Minibinder design against the MobA-like NTP transferase domain-containing protein from Chloroflexota

Target sequence: MEASPVKESIARVAGVILAAGASTRLDGLKQLMTFRRRPLVIHSVETALEGHLDPVVVVVGPEGEAVKNALMHHPVHIVENTEPGRGQSSSVHLGLESVQDQVEAVIFLLADMPLVKPDLLKALVEQHRRSLAPVIAPFAQGKRGNPVLFDRRTFHSLREVKGDQGGRAIFSHYPVVQLEWDDSVLFDVDSEEDLRKMREME

Starting binder: QIEFDKDKYTLLVEKDGDLVFHKIYNPDGKLVFVMEFPDKLNITPDETIAIFSRFLNVSPSDVTITKDDVSQ

Here is the predicted structure of the unmutated complex.
């Protein structure tokens, strides 16, 4: 009689930080602009690590040496996207490919949303564990926000998306569970004014 | 016009084109949970309530379903 190799496993949820679409509008890469004396990208990386995402992957663009240097002492994997001009979907593909065989789900984090906290990531993971919903997002003020969790059932669809929509392109094919959250899930840094607003919220 | 039960959560069904929304409001009338899905998936309010109940530890009997009038 064969023994079943069934083994309870801890559900691994990867964190993929999308940092390849850098803008230079603020005298450098947007991900390296600072908030609370640290580059924006570092906030997202530390949030993923404190949220117990594993593995944590950062997708950087072709001129991402400064981002790589800022991350050199963080326990993360770096993936380079040499063609980020093809839209956010190319970074999603590369990040997903690096983790898809190891995890039950992936959370895509944006490098320009430094107000997102680990508690949100923990809530997304817990909702996934309890319901196995294929897509889980936060919402605030009636608007869907970021970051978004994608169950492994969606990975084949994520590999087929094109252009600038990234993971949003698959929302029309899957149920999307949305959890009420604070406004941090809607706030991204795109300009000097956004930096000023964010610093005043401190 | 939608009335919220002061002692229970309320599930409202809304449609927008090919998309269906199951919106759950707490007893104070605040939107706290949304299931958004393509109409062709035929997800029932009871299926949404099961997912919501497991996450928030709320009994399914504490959720009232309110029909939206879509036969206009």

All structures and binding changes described here were computed by a model, and none was measured.

1. V34I, in the binder's third strand, was predicted to bind more tightly and became the baseline. Like valine, Ile34 lay against target Phe139 and Gln178 and shared a backbone hydrogen bond with Gln178. The partners were unchanged, so the extra methyl group may simply have filled the space beside the aromatic ring better.

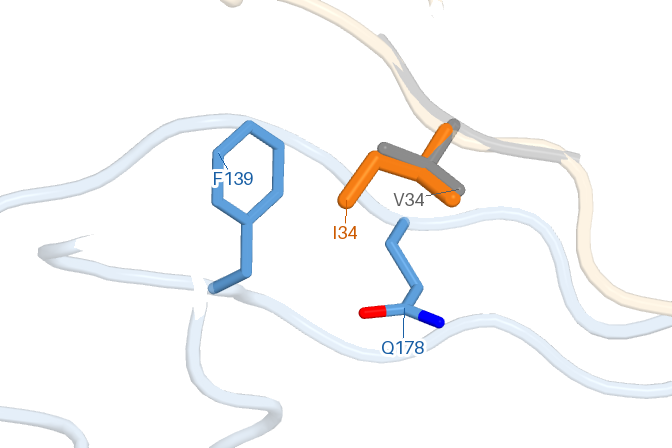
V34I beside target Phe139 and Gln178, with the old side chain in gray, the new one in orange and target residues in blue. The close-ups each come from a single predicted structure, whose polar contacts are dashed; the text goes by what most predictions agree on, which may be fewer bonds.

2. I34L/I43M was far less likely to bind, by the model, and was dropped. Leu34 kept its hold on target Gln178 but lost Phe139, while Met43, in a binder loop, touched target Pro175 as isoleucine had. The lost contact suggests that leucine's branching fitted poorly, though neither swap was tested alone.

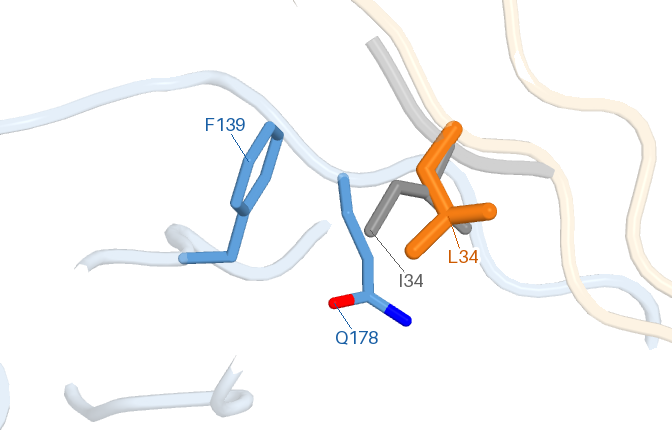
I34L with target Phe139 and Gln178.

3. V32L left predicted binding about the same and was not kept. Val32, in the binder's third strand, had only grazed target Phe139, Gln178 and Glu180. Leu32 formed a backbone hydrogen bond with Glu180, an interaction that needs no particular side chain.

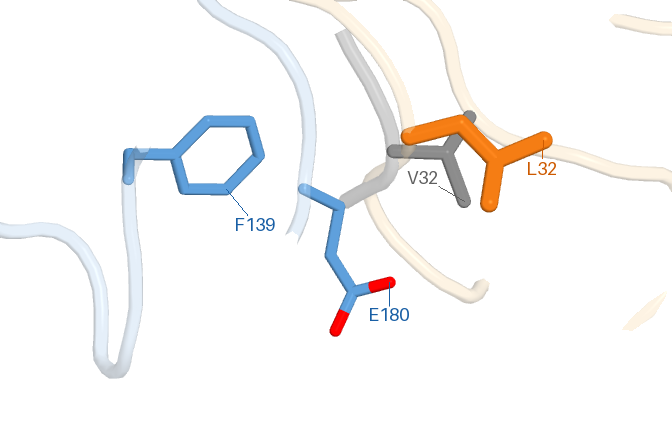
V32L near target Phe139 and Glu180.

4. The loop swap L41I was about as likely to bind as the baseline, by the model, and was set aside. Either side chain rested on target Tyr174 and Pro175. Binder Val32 also gained the backbone bond to target Glu180, showing that it could form without leucine.

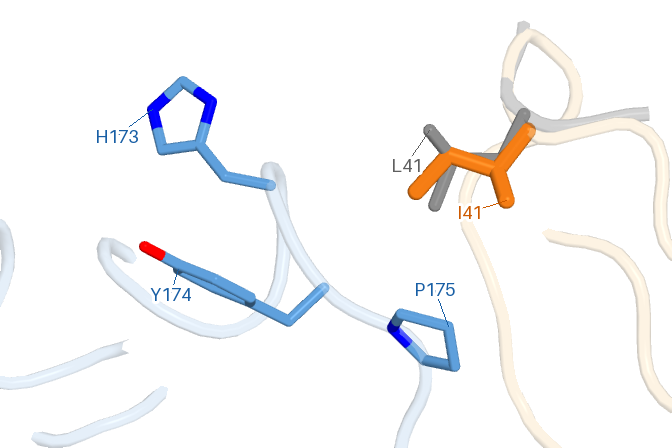
L41I against target His173, Tyr174 and Pro175.

5. With F33K, the design was predicted to bind more weakly, so phenylalanine stayed in the third strand. Its ring had contacted target Val177, whereas lysine lay along Leu179 and hydrogen-bonded to Gln127. That bond probably did not repay the cost of putting a charge in place of a ring among nonpolar side chains.

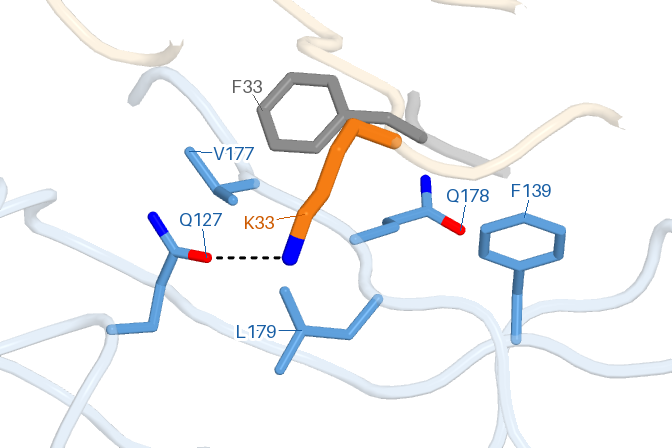
F33K among target Gln127, Val177 and Leu179.

6. I34L/F55L was predicted to bind far more weakly and was discarded. In the binder's helix, Leu55 kept target Gln127, gave up Leu179, and reached Ser131 and Arg130, with a backbone hydrogen bond to the latter. Binder Leu34 again lost target Phe139. Its presence in both this round and round 2 makes it the likelier cause, without clearing Leu55.

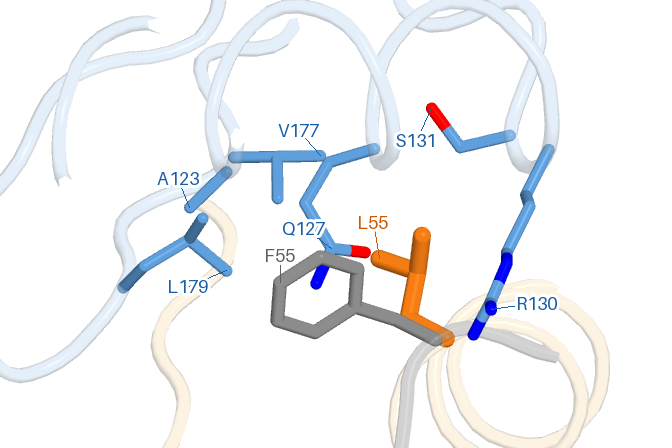
F55L with target Gln127, Arg130, Ser131 and Leu179.

7. P38F/F55Y made little difference to predicted binding, and the baseline stood. At the end of the binder's third strand, Phe38 retained target Ser172 but not His173, which binder Leu41 picked up. Binder Tyr55 kept target Gln127 and traded Leu179 for Arg130, while binder Met35 gained target Pro175. Both swaps may have been tolerated, or their effects may have cancelled.

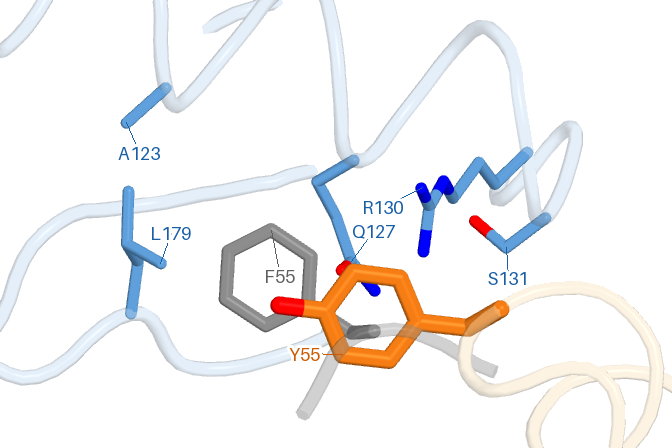
F55Y beside target Gln127, Arg130 and Leu179.

8. E36A/I43P was much less likely to bind, by the model, and was rejected. The variant could not be placed reliably on the target. Binder Glu36 had formed a salt bridge with target Arg144, a hydrogen bond with Gln178 and a backbone bond with Val176, and binder Ile43 had touched target Pro175. Losing the carboxylate, stiffening the loop with proline, or both could be responsible.

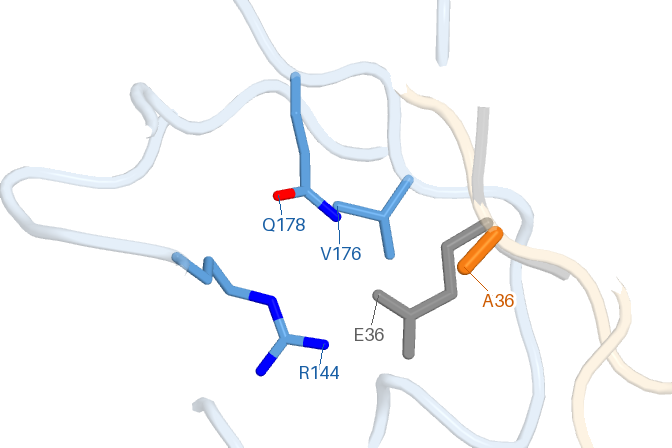
E36A laid onto the earlier design's pose, with target Arg144, Val176 and Gln178.

9. K30E/F37D was predicted to bind much more weakly and went no further. The model found no dependable arrangement for the complex. Binder Lys30 had formed a salt bridge from its loop to target Glu180, which a glutamate would be expected to repel. Binder Phe37 had covered target Pro175, a nonpolar surface poorly suited to aspartate. Either swap could explain the drop.

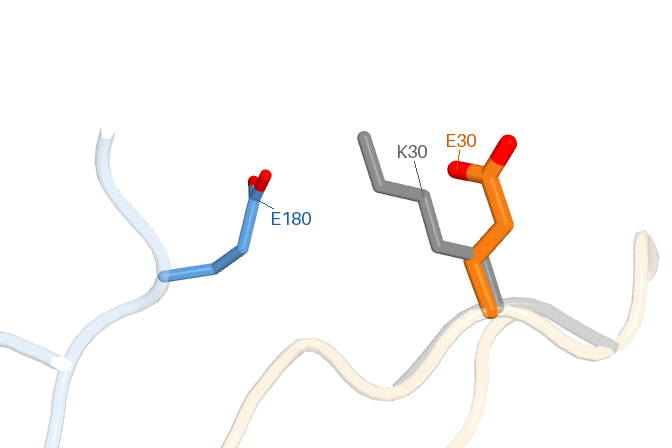
K30E superimposed on the earlier design's pose, next to target Glu180.

10. F33Y was predicted to bind about as tightly as the baseline and was not adopted. Tyrosine kept target Val177, added Leu179, and both touched and hydrogen-bonded to Gln127. Taken with round 5, this suggests that an aromatic ring suited the position and that a bond to Gln127 added little.

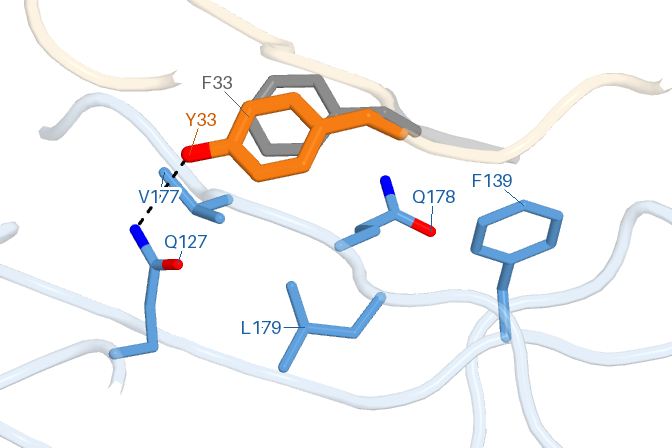
F33Y among target Gln127, Val177 and Leu179.

11. L31R made the design less likely to bind, by the model, so leucine remained. From its loop, Leu31 had leaned on target Phe139, but arginine found no lasting partner. Binder Ile34 also lost Phe139, and the salt bridge from binder Lys30 to target Glu180 disappeared, although binder Met35 gained target Pro175. The charged side chain appears to have unsettled the nonpolar cluster around Phe139.

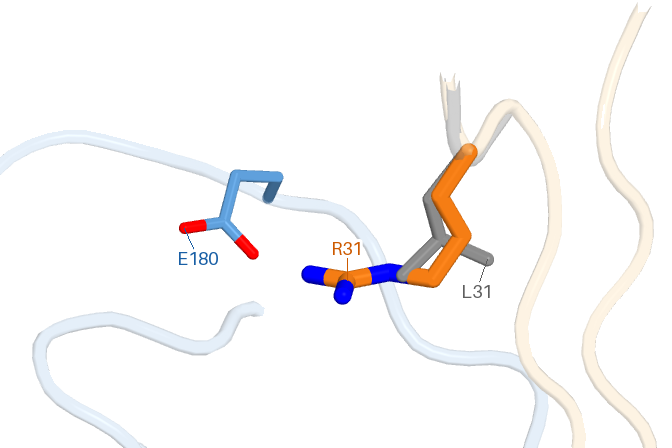
L31R near target Glu180, with the old binder laid onto the new pose.

12. I51N, in the binder's helix, left the predicted likelihood of binding essentially unchanged and was not retained. Isoleucine had rested against target Ser131, and asparagine hydrogen-bonded to it instead. This small polar residue seemed to accept either kind of neighbor.

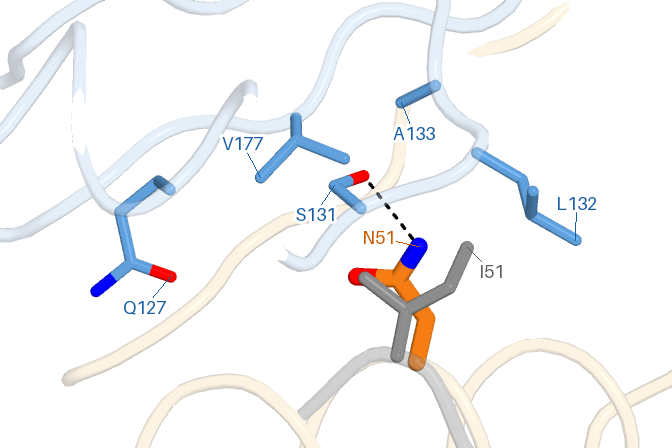
I51N with target Ser131 and nearby Gln127, Leu132 and Ala133.

13. I34S/R54S was far less likely to bind, by the model, and the baseline held. The variant's position on the target was too uncertain to read contacts from. Serine removed most of the bulk that binder Ile34 had set against target Phe139, and it also replaced Arg54 in the binder's helix, which had made a backbone hydrogen bond with target Arg130. The two effects could not be separated.

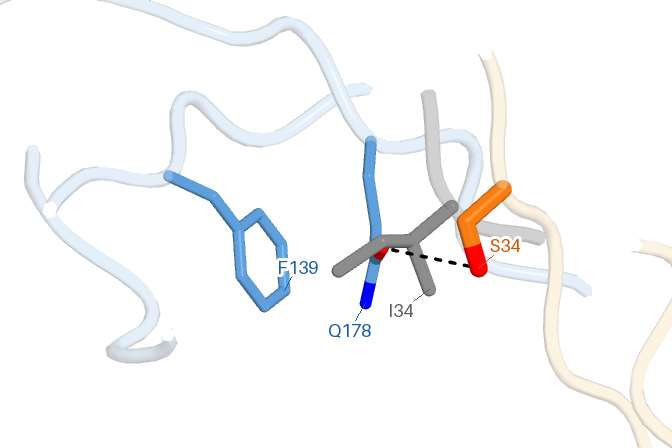
I34S with target Phe139 and Gln178.

14. L31I was predicted to bind more weakly and was dropped. Both isomers touched target Phe139, so the contacts do not explain the result. Branching closer to the backbone may have fitted the ring or the binder's loop less well.

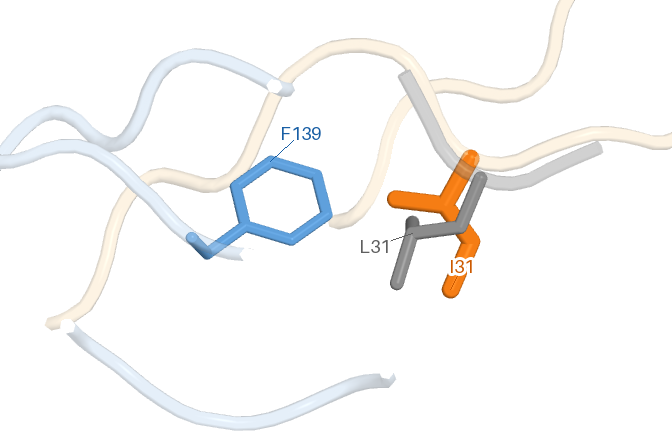
L31I beside target Phe139.

15. R54Y was less likely to bind, by the model, and arginine stayed. Tyrosine preserved the backbone hydrogen bond with target Arg130 and also lay against that residue. Nothing in these contacts accounts for the decline.

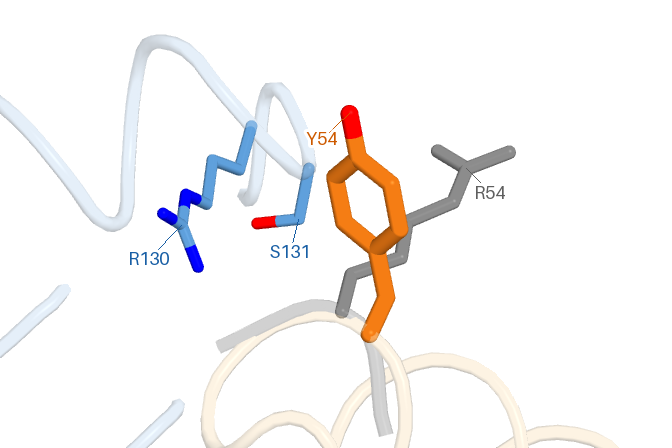
R54Y next to target Arg130 and Ser131.

16. F55M was predicted to bind more tightly and joined V34I in the baseline. Methionine kept the contacts with target Gln127 and Leu179, added Ser131 and Val177, and made backbone hydrogen bonds with Gln127 and Arg130. Its flexible, unbranched chain probably settled between the target's helix and strand more easily than a rigid ring.

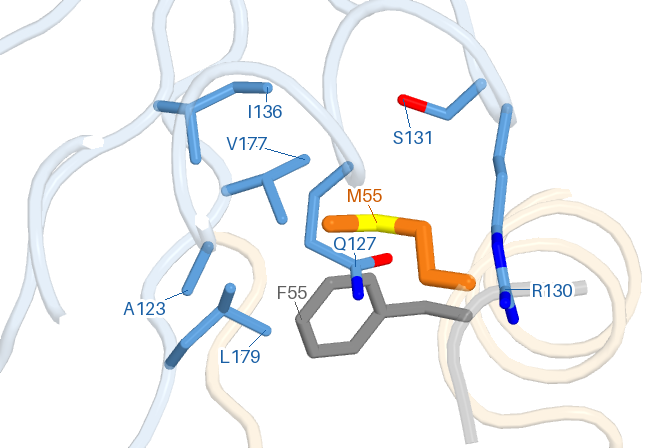
F55M amid target Gln127, Arg130, Ser131, Val177 and Leu179.

17. V32L/I51L was more likely to bind, by the model, and both swaps were kept. Binder Leu51 sat against target Ser131, which isoleucine had only brushed in this baseline, and binder Leu32 retained the backbone bond with target Glu180. Some close contacts lapsed: binder Lys30 with target Glu180 (the salt bridge survived), binder Phe33 with target Val177, and binder Met55 with target Leu179. The neutral result for V32L in round 3 hints at a role for Leu51, but that was on an earlier baseline, so the gain belongs to the pair.

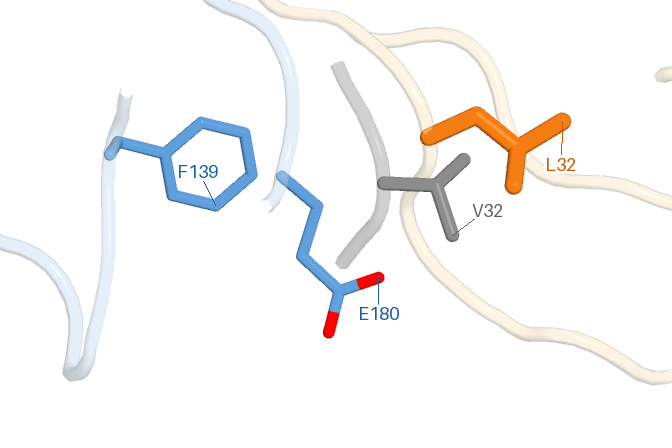
V32L alongside target Phe139 and Glu180.

The best design carried V32L/V34I/I51L/F55M and was predicted to bind far more tightly than the starting binder, with a confidently modelled interface.

Final binder: QIEFDKDKYTLLVEKDGDLVFHKIYNPDGKLLFIMEFPDKLNITPDETIALFSRMLNVSPSDVTITKDDVSQ

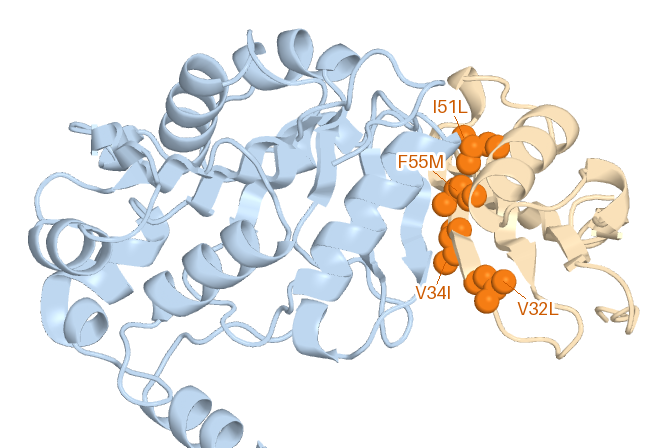
The whole final complex, with the target in pale blue, the binder in pale orange and side chains that differ from the start as orange spheres.

For this target, the predictions favor a binder strand whose backbone at positions 32, 34 and 36 pairs with target Glu180, Gln178 and Val176. Around target Phe139 they favor nonpolar side chains of particular shapes, with leucine at binder position 31 and isoleucine at 34. Position 33 fared best with an aromatic ring. In the binder's helix, which faces target Gln127, Arg130 and Ser131, the preferred residues were Arg54 and a flexible Met55, along with Leu51 when accompanied by Leu32.

The best model also retained salt bridges from binder Lys30 and Glu36 to target Glu180 and Arg144, and nonpolar cover for target Tyr174 and Pro175 from binder Met35, Phe37, Leu41 and Ile43. The predictions argue against a positive charge at binder position 31 or 33, isoleucine at 31 and tyrosine at 54. On the less certain evidence of paired swaps, they also disfavor leucine or serine at 34, removal of either salt bridge, aspartate at 37 and proline at 43.